# Mutational analysis of a minibinder against YjaB

Target, the putative N-acetyltransferase YjaB: MIKRLESFEIEEVMDIWLETNISAHSFIPKNYWIKNYNIVKEQYLPVSTTFVYKENDIIKGFISIVDDSFIGALFVLEEYHRQGIGKKLVNYCKSQYSTLELGVYTENISAVNFYKDCDFLIKKEQINEDSSYKEYIMSWIK

Starting minibinder, 65 residues: MKTIPELLRELERHPGFPRIMLEIIRRLEERIARRPTEADIRLLARVLEYLRQKFEEFMRMFGQQ

Predicted starting complex, target first:
């Protein structure tokens, strides 16, 4: 079900990352994600604690925690959406950590609603300095 | 072992490398644990926020898809 990422599973998780971003961000050229594949695989994934949702020998989604509290990534393969996998991954992390925190753009209504449904609260609103878009910092405290 | 100013300069040259950010964070947390200063606490908060923003940029986390 939900378990810690093992090294032999890294390529499968990277495929989820790539496929999901290409499909979710259709106005961003595919080549952006392909160019960033190696930095994510070699720099971002290794500094994270990653848990995978695995069923019938298939990884269907994953969540990555950074610095023992920050949700750096949450992905579910599109064909497995609406099966509660995202919420199961977040709930697993609630059993492992005393606080969880993330940033989400205010215009991403579906993600904001998802984390509210996971009992996260909007802690503050700020401008993301890299993108210039407004974001919420959302948190959950045990 | 590099100093915090040296690591900050290295981060400016490689702004997408979270290992540099995490090393700065680790060093500041150790220093604050021994002798907290407002300058170190503010710098830690800035580096943590920068790390979060870089994960948003490279991982493009938007929550449940």
């Amino acid at each position: 079900m939900i378990k810690r990422l093992e090294s032999f599973e890294i390529e499968e998780v990277m495929d989820i990352w790539l496929e999901t971003n290409i499909s979710a961000h259709s106005f961003i050229p595919k080549n952006y994600w392909i160019k960033n594949y190696n930095i994510v695989k070699e720099q971002y994934l290794p500094v994270s604690t990653t848990f995978v949702y695995k069923e019938n020998d298939i990884i269907k989604g994953f969540i990555s925690i950074v610095d023992d509290s920050f949700i750096g990534a949450l992905f579910v393969l599109e064909e497995y959406h609406r099966q509660g996998i995202g919420k199961k991954l977040v709930n697993y992390c609630k059993s492992q950590y005393s606080t969880l925190e993330l940033g989400v753009y205010t215009e991403n209504i579906s993600a904001v609603n998802f984390y509210k449904d996971c009992d996260f609260l909007i802690k503050k609103e700020q401008i993301n300095e890299d993108s210039s878009y407004k974001e919420y910092i959302m948190s959950w405290i045990k | 072992m590099k100093t915090i100013p040296e690591l900050l300069r290295e981060l400016e040259r490689h702004p997408g490398f979270p290992r540099i950010m995490l090393e700065i964070i680790r060093r500041l947390e150790e220093r604050i644990a021994r002798r907290p200063t407002e300058a170190d606490i503010r710098l830690l908060a800035r580096v943590l926020e920068y790390l979060r923003q870089k994960f948003e940029e490279f991982m493009r986390m938007f929550g449940q898809q």

The site on YjaB comprised a helical face bearing I39, Y44 and V47, strands bearing V66, F70 and G72, and acidic residues including D67, D130 and E135. The binder met it with helices 2 and 3 and the adjoining loops. All structures and changes in binding described here were computed by a predictive model rather than measured.

Each variant was made from, and compared with, the baseline, meaning the best design up to that point. All mutations were in the binder.

## F62P

F62P was predicted to boost binding and became the baseline. In the loop after helix 3, the phenylalanine had rested against target H25 and Y105, whereas proline made no persistent contact. Other contacts shifted: binder R52 gained a salt bridge to target E135, and binder F58 and M59 formed backbone hydrogen bonds with target W17. Proline restricts the backbone and may have helped by reshaping the loop.

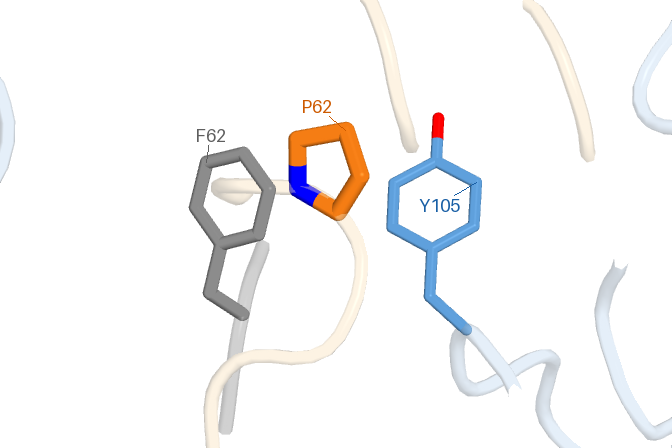
F62P near target Y105, with the old binder laid onto the new pose (old side chain gray, new side chain orange, target residues blue). In every panel, a dashed line is a polar contact in that particular model; only those that persist from model to model count as bonds in the text.

## P18S + F58M

Computed binding went down sharply with P18S + F58M. Binder P18 had lain against target Q43, Y44 and V47, and binder F58 against target N36, I39 and Y44. The variant could not be placed reliably. Both mutations removed rings that met target Y44, so either might have been responsible.

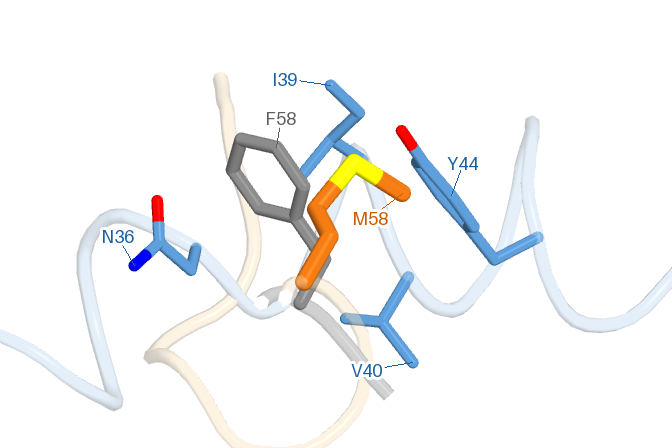
F58M laid onto the baseline pose, with target N36, I39, V40 and Y44.

## M61R

M61R scored far below the baseline. The loop methionine had contacted target N21 and H25, and with arginine the binder's position became uncertain. A longer, charged side chain may have been harder to accommodate than neutral methionine.

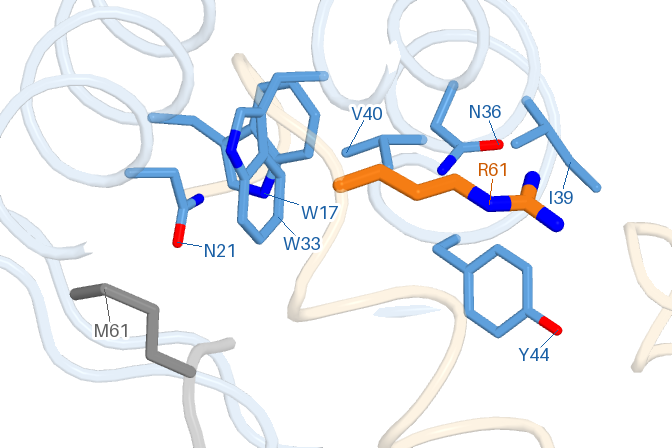
M61R overlaid on the baseline pose, with target residues including W17, N21 and W33.

## F55V

Predicted binding was greatly reduced by F55V. From helix 3, the phenylalanine had bridged the target's helical Y44 and V47 and its strand residues V66 and G72. No dependable complex emerged with valine, which was probably too short to span that surface and is also less favorable in a helix.

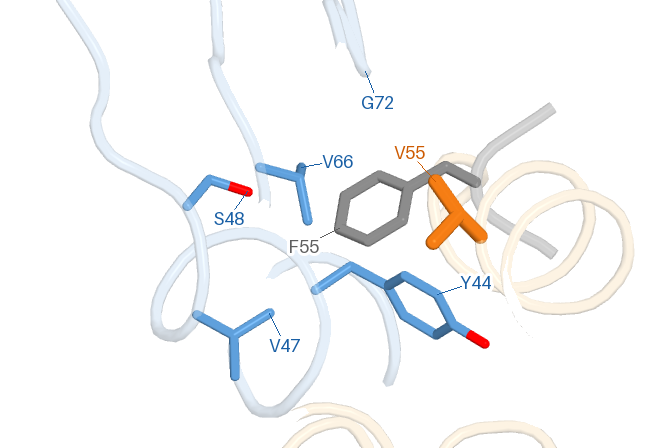
F55V on the baseline pose, among target Y44, V47, S48, V66 and G72.

## P18Q

P18Q was predicted to diminish binding severely. Proline, at the start of helix 2, had fitted against target Q43, Y44 and V47, while glutamine left the binding mode unresolved. Like the earlier serine, it put a polar group in place of a compact nonpolar ring, suggesting that proline's packing or rigidity mattered.

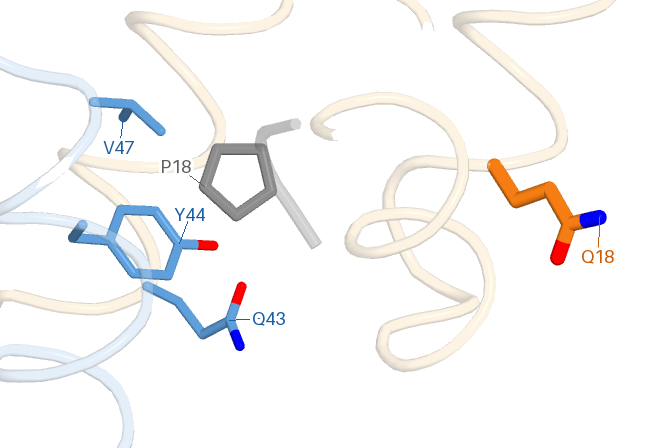
P18Q superimposed on the baseline pose, beside target Q43, Y44 and V47.

## E57R + F58I

With E57R + F58I, computed binding fell steeply. Binder E57 had sat near the like-charged target D130, so arginine might have relieved a repulsion. Isoleucine, however, removed the ring that met target N36, I39 and Y44. The complex was too uncertain to interpret, and the two effects could not be separated.

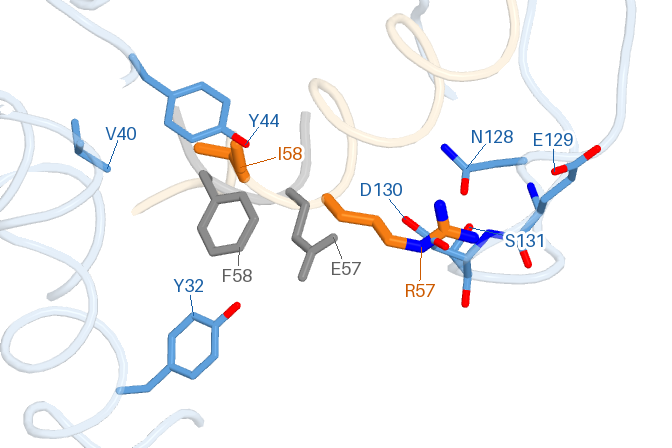
E57R + F58I on the baseline pose, with target residues including Y32, V40, Y44 and D130.

## F17Y + E29P

The F17Y + E29P variant scored far below the baseline. Binder F17 had only grazed target Y44, and binder E29 had lain near the similarly acidic target D67. No reliable placement was found. Proline within helix 2 may have disrupted backbone hydrogen bonding enough to outweigh any charge relief, although the tyrosine could also have contributed.

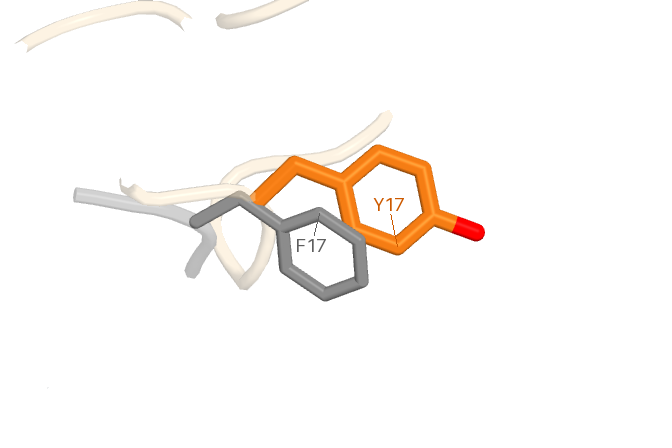
F17Y laid onto the baseline pose, with no target residue close enough to draw.

## Q53H + F58T

Q53H + F58T strongly reduced predicted binding. Binder Q53 had made only marginal contact with target N128, E129 and D130, whereas binder F58 had engaged the target's helical face. The new contacts could not be established. Small, polar threonine was a plausible cause, but its effect was not isolated from that of histidine.

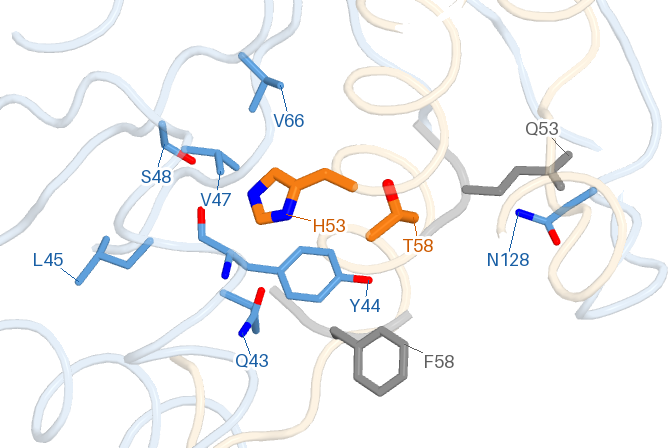
Q53H + F58T on the baseline pose, with target residues including Y44, V47 and N128.

## G63K

Computed binding dropped far with G63K. The glycine had lightly brushed target N108 and A111, and the lysine variant had no well-defined pose. Such sparse contacts did not explain the loss, though the loop may have needed glycine's small size or backbone freedom.

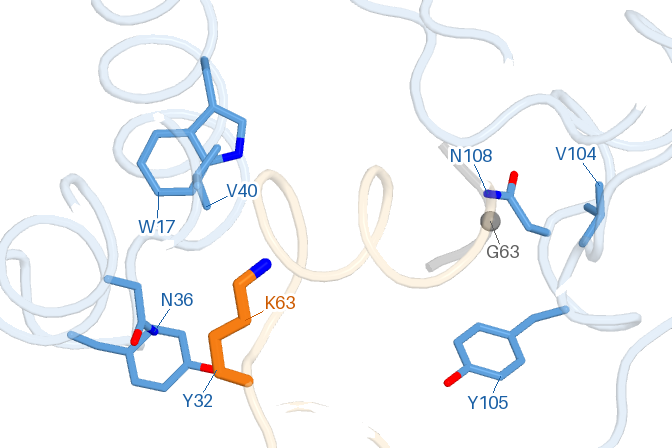
G63K overlaid on the baseline pose, with target residues including V104, Y105 and N108.

## R52Q + P62Y

Together, R52Q + P62Y were predicted to diminish binding greatly. Binder R52 had lain along target F70 and I137 and paired with target E135, while binder P62 had no lasting partner. The variant's orientation was uncertain. Glutamine removed the positive charge and tyrosine returned an aromatic residue to the loop, and either could have been costly.

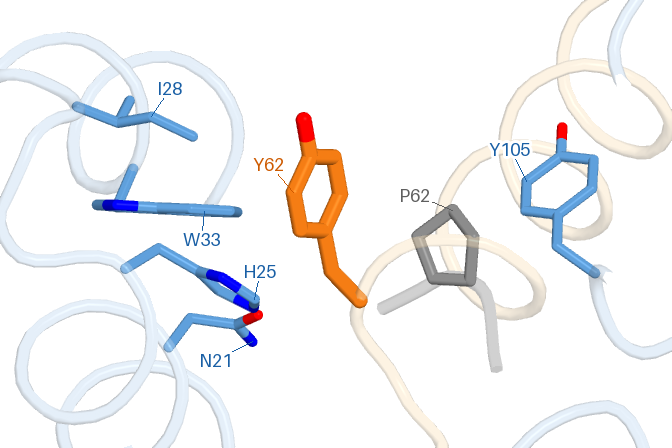
P62Y with target N21, H25, I28, W33 and Y105.

## M59L

M59L scored far below the baseline. Methionine had nestled against target V40, Y44 and A73, with a backbone hydrogen bond to target W17. Leucine yielded no trustworthy arrangement. Both residues are hydrophobic, so the fit probably depended on methionine's flexible, unbranched shape.

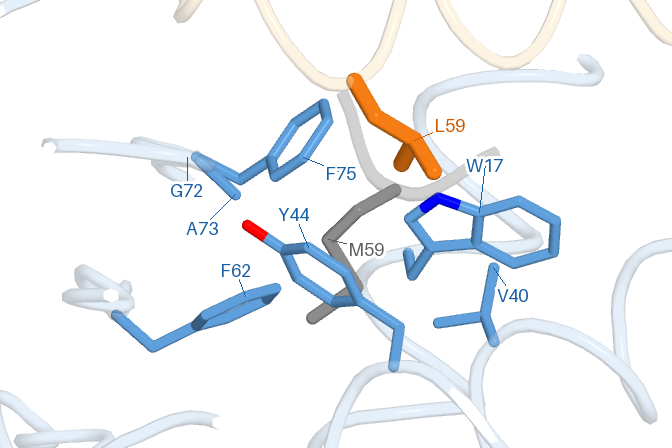
M59L among target residues including W17, V40, Y44 and A73.

## R52A

Predicted binding was much reduced with R52A. Alanine had neither the reach to cover target F70 and I137 nor the charge to pair with target E135, and the binder could not be confidently positioned. This single mutation showed that replacing the arginine was enough for a large predicted loss.

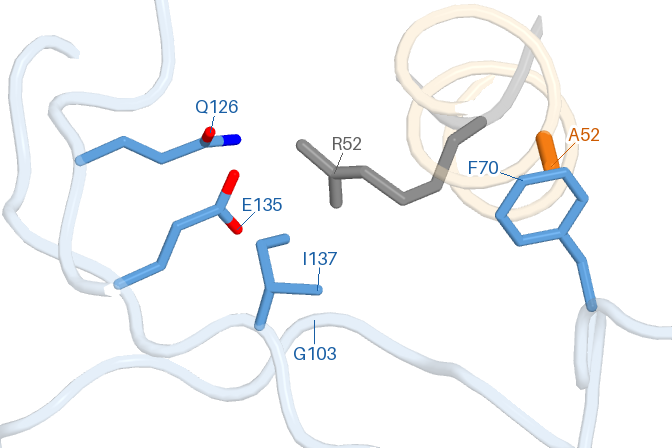
R52A on the baseline pose, with target residues including F70, E135 and I137.

## R19M

R19M lowered computed binding, though less drastically than the preceding losses. At this helix 2 position, arginine and methionine both contacted target V47, so the contacts did not account for the difference.

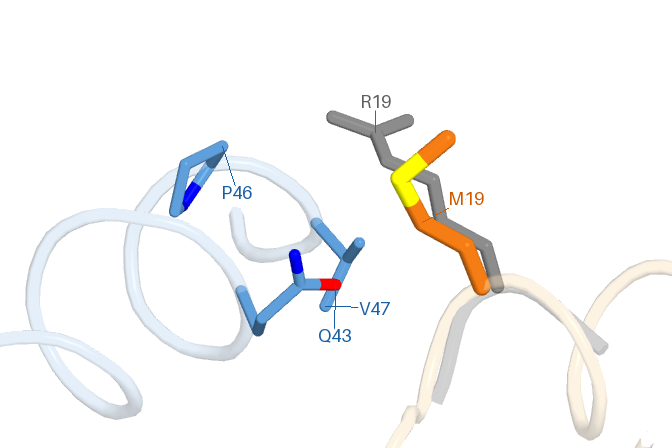
R19M beside target Q43, P46 and V47.

## R52H

Computed binding went down markedly with R52H. No clear pose replaced the one in which arginine had met target F70, I137 and E135. Histidine, like glutamine and alanine, is shorter and normally uncharged, consistent with a need for arginine's length, its charge, or both.

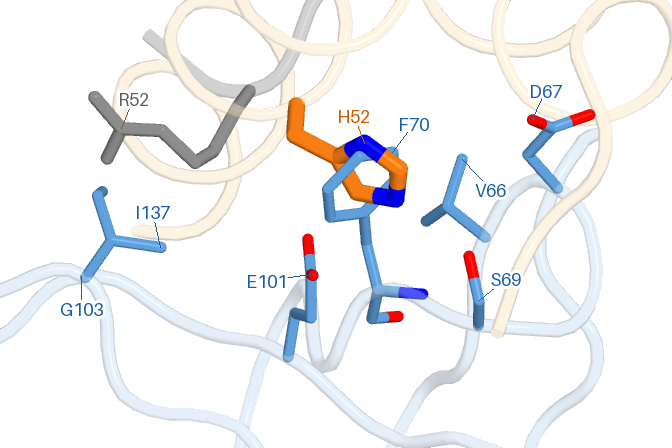
R52H laid onto the baseline pose, with target residues including D67, F70 and I137.

## L51D

L51D was predicted to diminish binding substantially. Leucine had only skimmed target V66, yet aspartate left the complex poorly defined. That contact alone offered little explanation. Aspartate may have destabilized helix 3 or brought a charge into nonpolar surroundings.

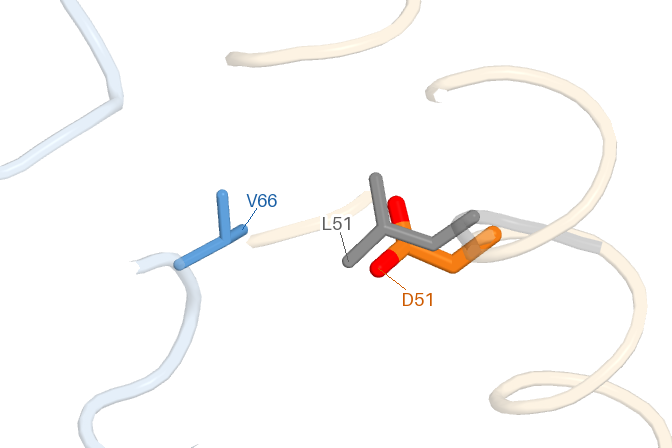
L51D superimposed on the baseline pose, near target V66.

## P18F

The P18F variant scored far below the baseline. Proline's fit against target Q43, Y44 and V47 gave way to an undetermined pose. Since a large hydrophobic residue fared poorly, as polar glutamine had, proline's shape or backbone constraint seemed more important than hydrophobicity alone.

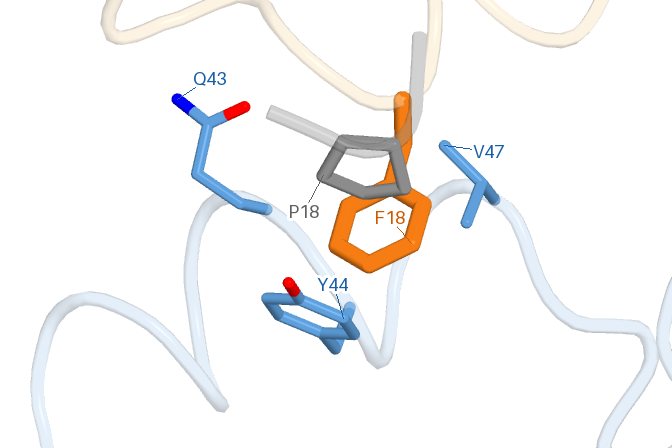
P18F on the baseline pose, beside target Q43, Y44 and V47.

## L48R

Predicted binding was improved by L48R, which joined F62P in the baseline. Leucine had scarcely reached target D67, whereas arginine formed a salt bridge with it, the likely source of the gain. Binder L22 also came against target D67, and binder P15 gained a backbone hydrogen bond with target Q43. In exchange, the backbone hydrogen bond between binder G16 and target Y44 was lost, as was the packing of binder R19 and R52 against target V47 and I137, respectively.

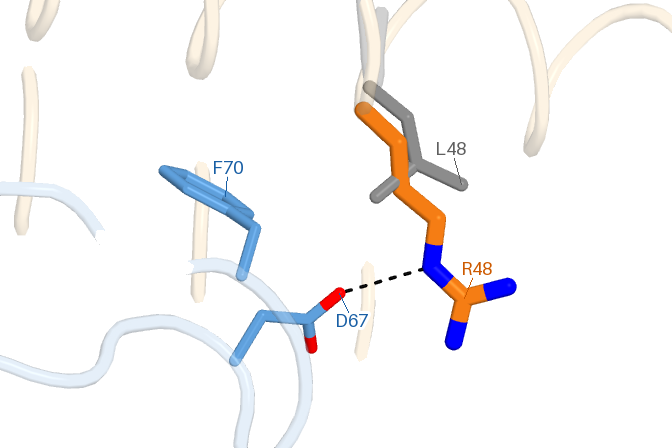
L48R with target D67 and F70.

## F17N + R60G

Computed binding went up greatly with F17N + R60G, and both mutations were kept. Each loop position touched the target only lightly, before and after. Binder residue 17 shifted from target Y44 to Q43, while binder residue 60 stayed near target N21 and F75 and traded target H25 for W33 and G72.

Elsewhere, binder G16 recovered its hydrogen bond with target Y44, binder R52 returned to target I137, and binder L22 reached target V66. Binder Q53 lost its packing against target N128, and binder P15 and F58 lost their backbone hydrogen bonds with target Q43 and W17, respectively. Smaller loop residues may have let the helices settle better, but neither mutation was tested alone.

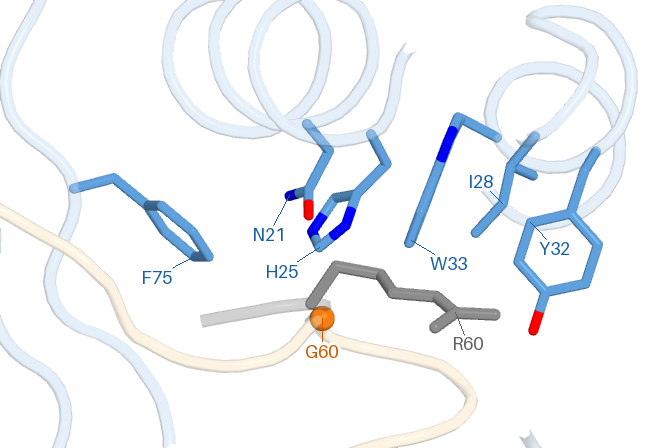
R60G with target N21, H25, I28, Y32, W33 and F75.

## F17N + L48R + R60G + F62P

The best design carried these four mutations. It scored far above the starting design in predicted binding, and its interface was modelled with confidence.

Final sequence: MKTIPELLRELERHPGNPRIMLEIIRRLEERIARRPTEADIRLLARVREYLRQKFEEFMGMPGQQ

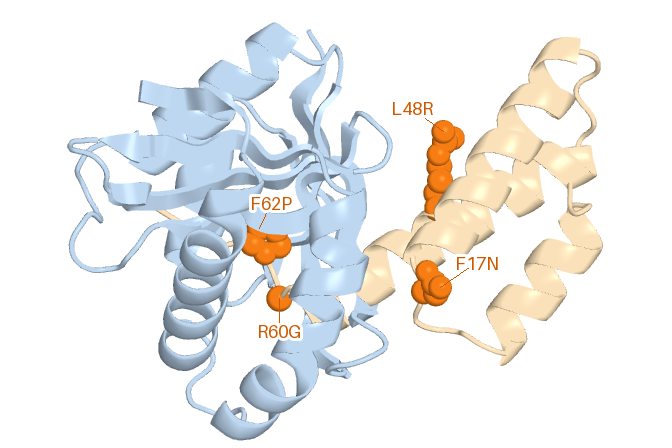
The whole final complex, with the target pale blue, the binder pale orange and side chains that differ from the start as orange spheres.

The predictions favored a nonpolar core around target Y44 and V47, built from a compact proline at binder position 18, a large aromatic ring at 55 and a flexible methionine at 59. Binder F58 probably belonged to this core, although it was only replaced alongside other mutations. Arginine was preferred at binder position 48, opposite target D67, and at 52, where it lay against target F70 and I137 in the final complex without the earlier salt bridge to target E135.

In the binder's loops, the predictions favored N17 with G60, methionine at 61, proline at 62 and glycine at 63. Binder M61 ended up against target G103, V104 and Y105, and binder P62 against target I71 and L102. The changes they argued against in the binder were shrinking or reshaping the core side chains, replacing R19 or R52, introducing aspartate at 51 or long basic residues at 61 and 63, and possibly placing proline in the middle of helix 2.